Designing a nanobody against a Campylobacter porin

The target is an Opr family porin from Campylobacter, or possibly one domain of it. The site in question is a stretch of its beta strands and the adjoining loops. The binder is a 121-residue nanobody.

Target sequence: MGATYKFDGGFSAKAYVLHANDVFAGVGSKAMYDCTINDDWSVGGMIHYAQSDEKKIKDDGKMFEATAYAKFQDHKLTLGYTKSGKAIGWGSLNLTGDHIVPFEEGDVMYERDAKTFYAMLDTQIEKLNLTALAGTTIYKLKGGDDTNYRQHELSVWASYPLMKNLKAFIAYDQVFKAQPGYPALTQIGAGLSYSF

Starting nanobody: QVQLVESGGGLVQAGGSLRLSCAASGFDFFRSRSHWYRQAPGKEREWVAAIKFFSGRTHYADSVKGRFTISRDNAKNTVYLQMNSLKPEDTAVYYCNVIDLDTFFHTKSYWGQGTQVTVSA

This is the structural model for those sequences.
């Protein structure tokens, strides 16, 4: 349940509440900015904070995320940052709510005291749509000591319209640094998507 | 047009089992995260389980761990929820939710119409 308010000048804000019976209750707030500078350029960003009251865990889940983007014609670069709570990370917040999911395998961003940085490029070259993401998380394991761990992820997604309502796509995802519970891996996929 | 269609709900006695299905069409499911939620009458919607489509990693609410299993069939573009050892408190409308990775900023999440599960004592 939530409400969004749009201000003059490209600003907007959102507030919401979350509830999962016998699991958690939470609140969140988001501020957003979008500005068209001229025919070629636009910029914007978002900040978002959420907090949970966990029913079976003494501590609260917490998350902060922020992005900034610049778009030139058909090319958009986004920089992103997230920070998780020091005690239990996101708690239950990562499975609900209104938040960015940048990584395919980057669930380490939900671990405790996690700092995640990523860059994403969205571009269109003729009919080819391409998205590339690179990011890194420095984190501590829930229930563990204060050892810092690191994970890096690189993803590339491409799609191409074949005909009306039909497109082909391919994707590549690479996770670096194998760690307990979070193995390094390479994934490749391809397919067709039809929209009726 | 993105469509999510849930099925497999019904009436079952406590201790019984049901398998819910969520068939997806009309979006790039390759990089999606699928969820099951439920909502009992007069209560807020509650998260139940999650699965990443590409990686297959799964997560569960504590109230269903060990009893429910989320899975998928890539050939059918379908996500399942196997519900075992059902209890009357599992009675709810169950919803499929998918976050479309093309929207990146959580501005496009899709919901199905829901399927009713009723567990009698």
């Amino acid at each position: 349940m939530g409400a969004t308010y749009k201000f003059d000048g490209g600003f907007s804000a959102k507030a919401y509440v979350l509830h999962a019976n016998d699991v958690f209750a939470g609140v969140g707030s988001k501020a957003m900015y979008d500005c068209t500078i001229n025919d070629d350029w636009s910029v914007g960003g978002m900040i978002h904070y959420a907090q949970s009251d966990e029913k079976k865990i003494k501590d609260d889940g917490k998350m902060f995320e922020a992005t900034a983007y610049a778009k030139f014609q058909d090319h958009k670069l986004t920089l992103g940052y997230t920070k998780s709570g020091k005690a239990i990370g996101w708690g239950s917040l990562n499975l609900t709510g209104d938040h960015i999911v940048p990584f395919e395998e980057g669930d380490v961003m939900y671990e405790r005291d996690a700092k995640t940085f990523y860059a994403m490029l969205d571009t269109q070259i003729e009919k080819l749509n391409l998205t590339a993401l690179a990011g890194t998380t420095i984190y501590k394991l829930k229930g563990g000591d204060d050892t810092n761990y690191r994970q890096h992820e690189l993803s590339v997604w491409a799609s191409y319209p074949l005909m009306k309502n039909l497109k082909a796509f391919i994707a590549y995802d690479q996770v670096f640094k194998a760690q307990p519970g979070y193995p390094a891996l390479t994934q490749i996929g391809a397919g067709l998507s039809y929209s009726f | 047009q993105v469509q999510l269609v849930e099925s497999g709900g019904g009436l079952v006695q406590a201790g019984g089992s049901l398998r819910l299905s969520c068939a997806a069409s009309g979006f790039d499911f390759f990089r999606s995260r699928s969820h099951w939620y439920r909502q009992a009458p007069g209560k807020e919607r509650e998260w139940v389980a999650a699965i990443k489509f590409f990686s297959g990693r799964t997560h569960y609410a504590d109230s269903v761990k060990g009893r429910f299993t989320i899975s998928r069939d890539n050939a059918k573009n379908t996500v399942y929820l196997q519900m075992n050892s059902l209890k009357p408190e599992d009675t709810a409308v169950y919803y499929c939710n998918v976050i479309d990775l093309d929207t990146f900023f959580h501005t496009k999440s899709y919901w199905g119409q829901g399927t009713q599960v009723t567990v009698s004592a």

Every structure and binding effect here comes from a prediction model, and none is measured. Numbering is sequential along each chain rather than by an antibody scheme. Each mutant is compared with the parent sequence, meaning the best design so far. The first parent has no reliably predicted pose.

1. Q: True or false: the F29G, A50L mutant is predicted to outperform the parent sequence. A: True, and it becomes the parent. Neither Gly29 in CDR1 nor Leu50 in CDR2 touches the target steadily, so contacts do not explain the gain.

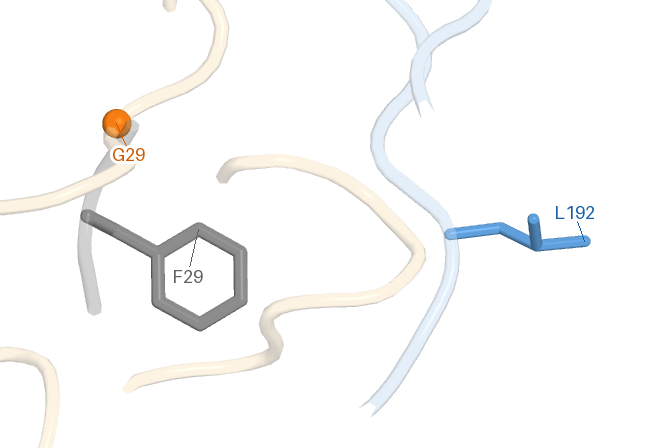
F29G near target Leu192, with the old side chain gray, the new one orange and target residues blue. Each close-up shows one of several predicted models, with close polar atoms joined by dashes; a bond that most other predictions lack is treated as absent in the text.

2. Q: Does F30I improve predicted binding? A: No, it stays about the same, and the parent stands. In CDR1, Phe30 lies against target Trp157, Ser159 and Phe169, while Ile30 keeps only Phe169. A smaller hydrophobic group seems sufficient.

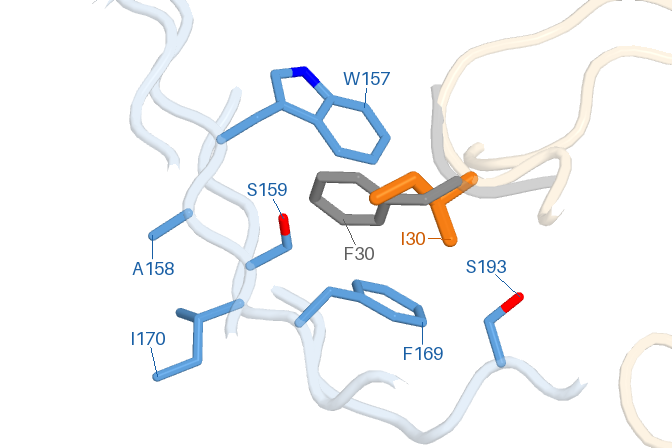
F30I with target Trp157, Ser159 and Phe169.

3. Q: Do F27Y and F53A affect modelled binding? A: They do not appear to, and neither is kept. CDR1 residue 27 loses a faint touch on target Ser195, and CDR2 residue 53 leaves target Trp157. These contacts seem dispensable in this pose.

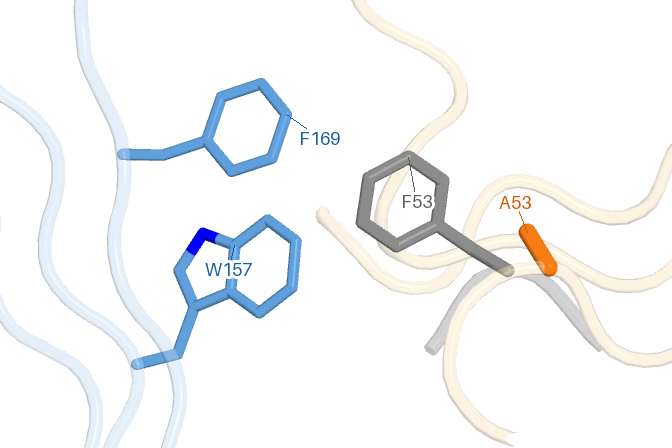
F53A with target Trp157 and Phe169.

4. Q: Is the R31P, F54L, S109T mutant a poorer predicted binder? A: Yes, far poorer, with no reliable pose. In the parent, Arg31 of CDR1 rests on target Thr131 and Trp157, and Phe54 of CDR2 covers a broad patch including target Trp157, Ala171 and Gln187. Ser109 of CDR3 has no stable contact. Lost packing or a proline-constrained loop could be responsible.

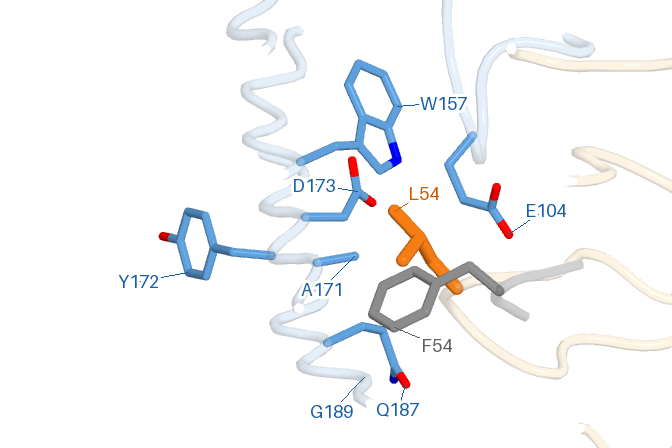
F54L with target Glu104, Trp157, Ala171 and Gln187.

5. Q: True or false: the K52R, S55G, H106E mutant is expected to beat the parent sequence. A: True, and all three mutations carry forward. The pose shifts. In CDR2, Arg52 keeps the lysine's bonds to target Asp107 and the Glu104 backbone, and trades a salt bridge to Glu105 for packing on Glu104. Gly55 gives up the serine's hydrogen bonds. In CDR3, where histidine only grazed target Asp34, Glu106 pairs with target Lys14, despite the like charge of nearby Asp98. The credit cannot be divided.

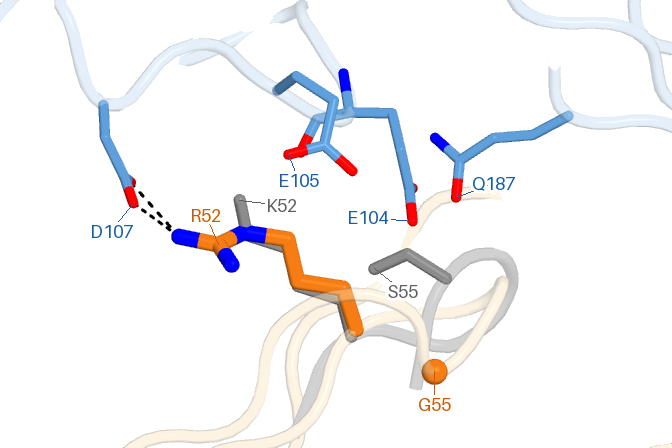
K52R and S55G with target Glu104, Glu105 and Asp107.

6. Q: Do F30I and F104G improve predicted binding? A: Yes, and this mutant becomes the parent. Ile30 covers less than phenylalanine but still meets target Trp157 and Phe169. In CDR3, Gly104 abandons the ring's packing around target Tyr69, while binder Arg33 gains a hydrogen bond to the target's Glu104 backbone. Removing bulk may let the loops settle, although F30I has been tested alone only in an earlier parent.

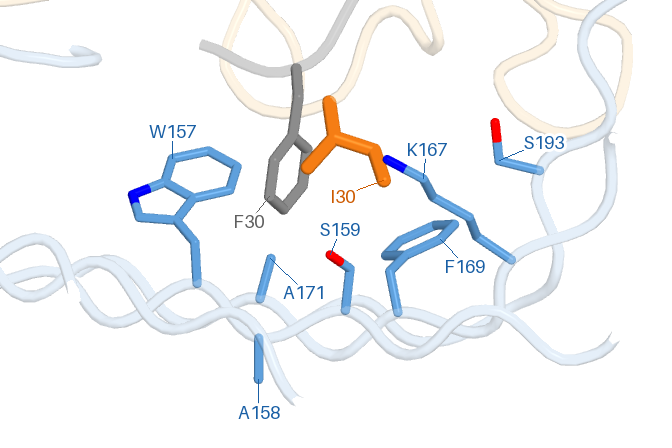
F30I with target Trp157, Phe169 and Ala171.

7. Q: Does E106D affect modelled binding? A: Apparently not, so Glu106 stays. The shorter acid loses the salt bridge to target Lys14 and remains near target Asp98, suggesting that the bridge contributes little.

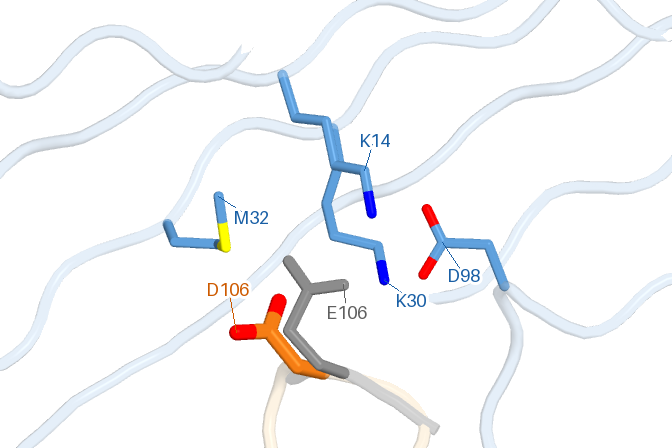
E106D with target Lys14 and Asp98.

8. Q: Is the D28E, F53L mutant a poorer predicted binder? A: Yes, by a wide margin. In CDR1, Glu28 retains the salt bridge to target Lys167 but loses the backbone bond to Ser193. Leu53 only brushes the target, whereas Phe53 lies on target Trp157 and Phe169 and bonds through its backbone to Glu104. The ring may matter in this pose, but the earlier tie with alanine argues against blaming it alone.

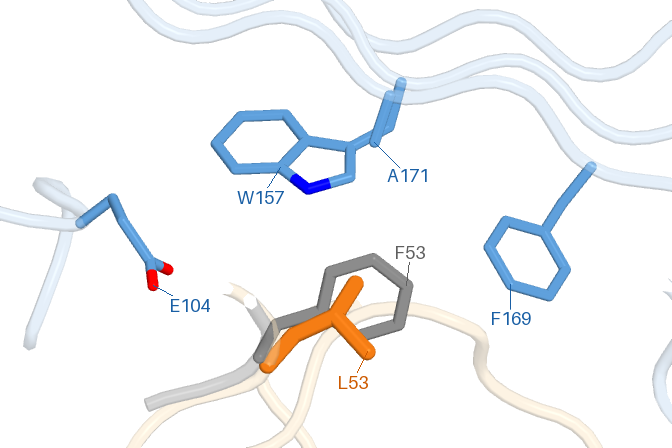
F53L with target Glu104, Trp157 and Phe169.

9. Q: True or false: the I30P, R33K mutant is predicted to outperform the parent sequence. A: False, it underperforms. Pro30 keeps the isoleucine's partners. Lys33, also in CDR1, bonds to target Tyr110 in place of arginine's links to Asp107 and the Glu104 backbone. Positive charge alone may not be enough, though proline could also distort the loop.

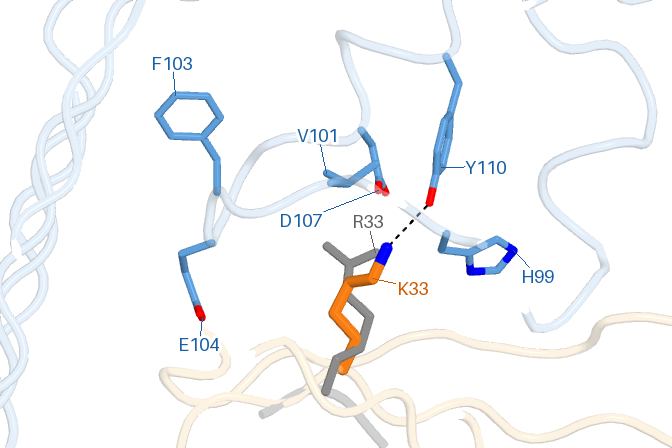
R33K with target Glu104, Asp107 and Tyr110.

10. Q: Does G56T improve predicted binding? A: Yes, and it joins the parent sequence. In CDR2, glycine only skims target Gln187, while threonine hydrogen-bonds to it. The added hydroxyl plausibly suits that amide. Binder framework Glu44 also gains contacts with target Ala20 and Asn21.

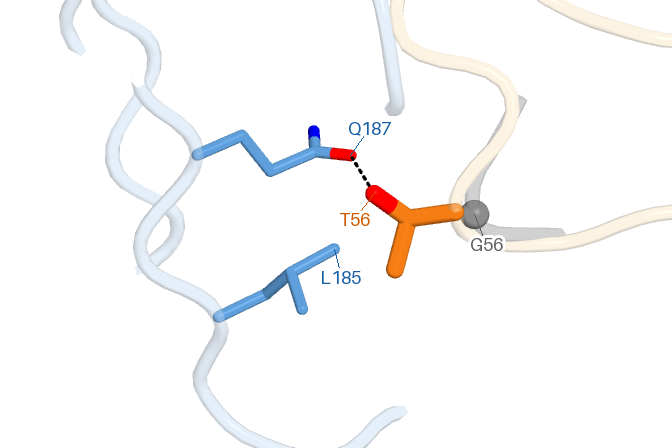
G56T with target Leu185 and Gln187.

11. Q: Do S34P and L50A affect modelled binding? A: They do not seem to, and the parent stands. CDR1 residue 34 has no lasting contact either way, and Ala50 just brushes target Asp98. The pose shifts, and binder Arg31 swaps its bond to the target's Pro102 backbone for a salt bridge to Asp122, so gains and losses may cancel.

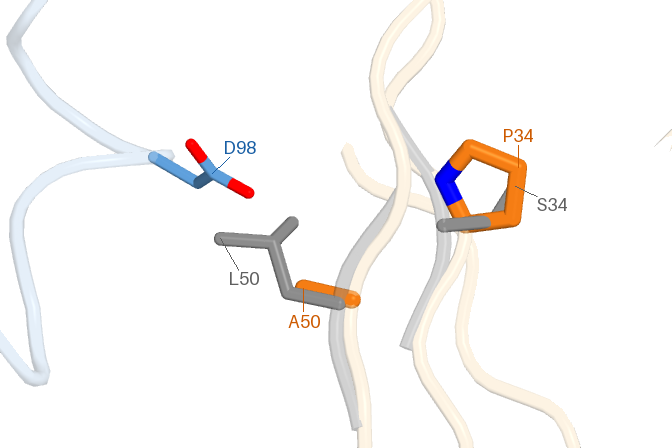
L50A and S34P near target Asp98, with the parent laid onto the mutant's pose.

12. Q: Is the L101F, G104E mutant a poorer predicted binder? A: Yes, it is weaker. In CDR3, Leu101 packs against target Val101, which phenylalanine hardly reaches. Binder Glu104 only grazes target Lys76, much as glycine grazes Ile100. Both mutations add bulk without a firm contact, and either could be the cause.

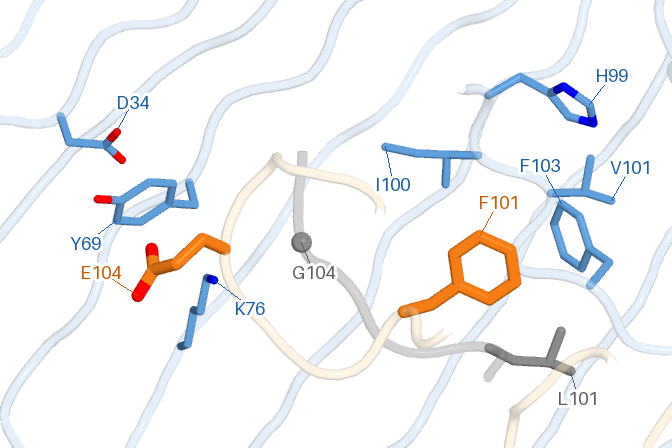
L101F and G104E with target Lys76, Ile100 and Val101.

13. Q: True or false: the I99V, D102N mutant is expected to beat the parent sequence. A: False, they tie, and the parent stays. In CDR3, the shorter Val99 loosens its contact with target Val101, and residue 102 moves from skimming target Ile100 to skimming Thr131. Both positions seem to tolerate modest changes.

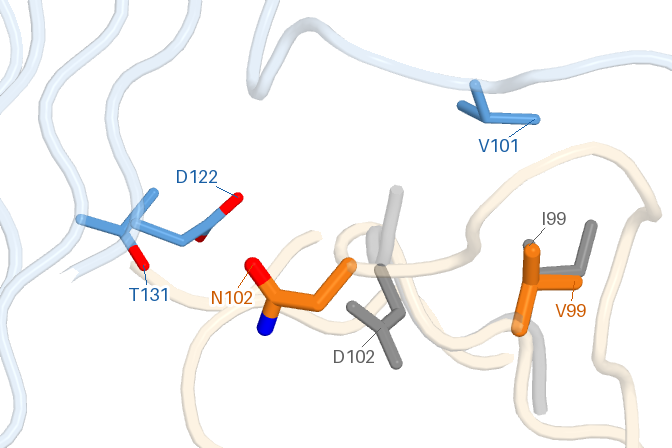
D102N and I99V with target Val101, Asp122 and Thr131.

14. Q: Do R57N and F105I improve predicted binding? A: No, it weakens. Asn57 in CDR2 loses arginine's salt bridge to target Glu105. Ile105 in CDR3 still meets target Asp34, Gly45 and Tyr69, but loses Met32, Met46 and a backbone bond to Lys30. The missing charge and the smaller side chain are both plausible causes.

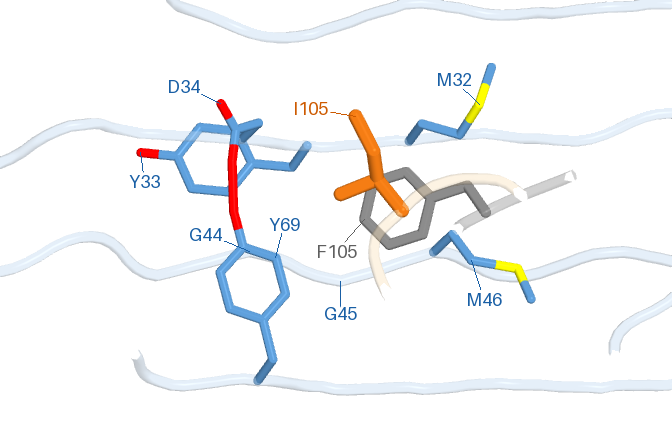
F105I with target Met32, Asp34, Met46 and Tyr69.

15. Q: Does R52E affect modelled binding? A: It does: binding weakens sharply. Arg52 forms salt bridges with target Glu105 and Asp107 and bonds to the Glu104 backbone. Glutamate loses these and puts a negative charge beside target Glu104 and Glu105. This lone mutation points strongly to charge complementarity.

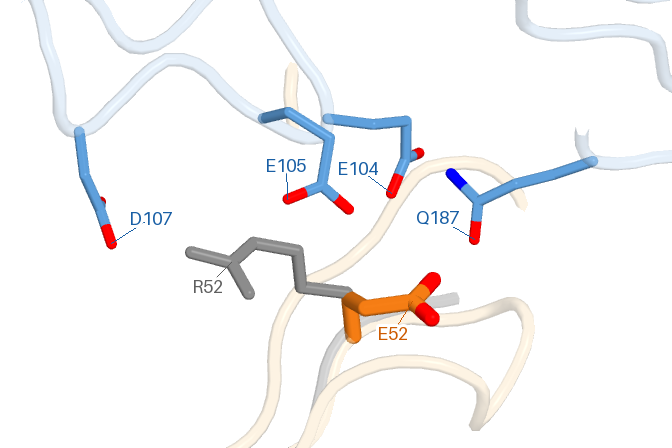
R52E with target Glu104, Glu105 and Asp107.

16. Q: Is the R31T, R33M, F53R mutant a poorer predicted binder? A: Yes, much poorer, and the pose shifts. Thr31 keeps target Trp157 but loses Thr131 and the bond to the Pro102 backbone. Met33 loses arginine's hold on target Phe103, Glu104 and Asp107. Arg53 leaves target Phe169 and forms a salt bridge with Glu104, which apparently cannot compensate.

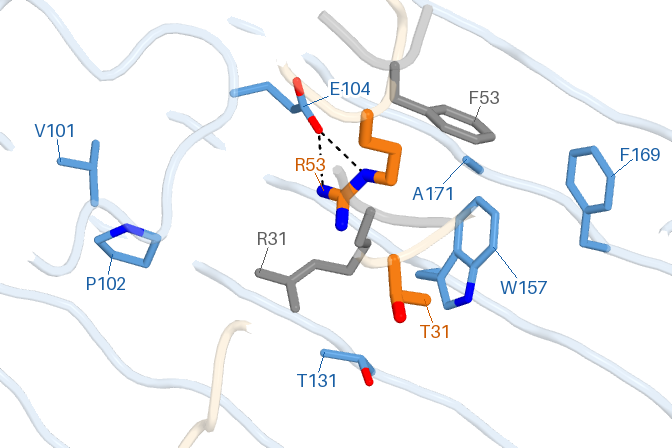
F53R and R31T with target Pro102, Glu104, Trp157 and Phe169.

17. Q: True or false: the R52N, F54D, T107N mutant is predicted to outperform the parent sequence. A: False, it falls far behind and has no dependable pose. Asn52 removes the positive charge facing the acidic loop. Asp54 replaces a broadly packed ring with an acid, at a spot near target Glu104 and Asp173. In CDR3, the replaced Thr107 bonds to the backbone of target Gly97 and His99. Any of these changes could contribute.

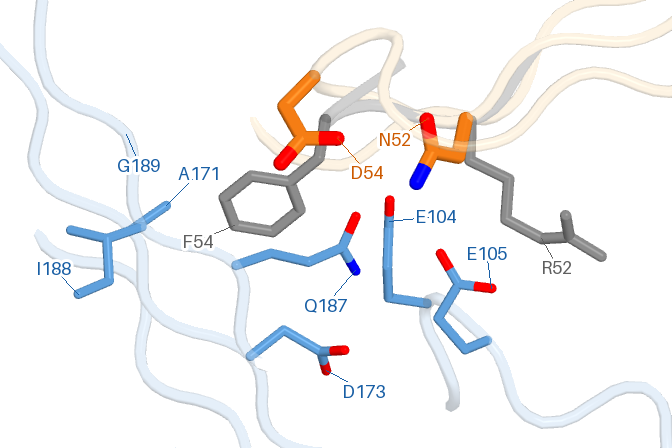
F54D and R52N with target Glu104, Glu105 and Asp173, with the mutant laid onto the parent's pose.

The best design is mutant 10, which carries F29G, F30I, A50L, K52R, S55G, G56T, F104G and H106E. It is predicted to bind far better than the start, with a confidently modelled interface.

Final sequence: QVQLVESGGGLVQAGGSLRLSCAASGFDGIRSRSHWYRQAPGKEREWVALIRFFGTRTHYADSVKGRFTISRDNAKNTVYLQMNSLKPEDTAVYYCNVIDLDTGFETKSYWGQGTQVTVSA

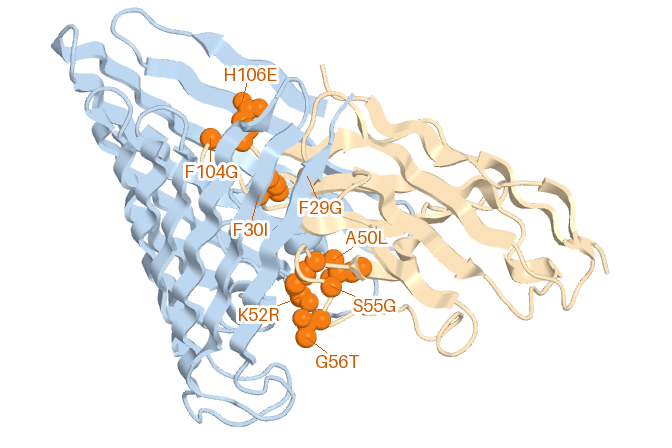
The final complex, with the target pale blue, the binder pale orange and side chains that differ from the start as orange spheres.

What does this target want? The predictions favor positive charge facing its acidic Glu104, Glu105 and Asp107, supplied by binder Arg33, Arg52 and Arg57. The evidence is clearest at position 52. They also favor a small hydrogen-bonding side chain, threonine, at binder position 56 beside target Gln187.

On the strands, the favored design sets binder Ile30, Arg31, Phe53 and Phe54 against the surface around target Trp157 and Phe169, and binder Phe105 against target Met32, Met46 and Tyr69. Binder Leu101 meets target Val101, Asp28 pairs with target Lys167, and Thr107 bonds to the target's loop backbone. Support for these comes from modelled contacts and combined mutations, so their separate contributions are uncertain.

Above all, the predictions argue against an acid at binder position 52. More tentatively, they disfavor replacing the arginines at 31, 33 and 57, losing the rings at 53, 54 and 105, or adding bulk at 101 and 104.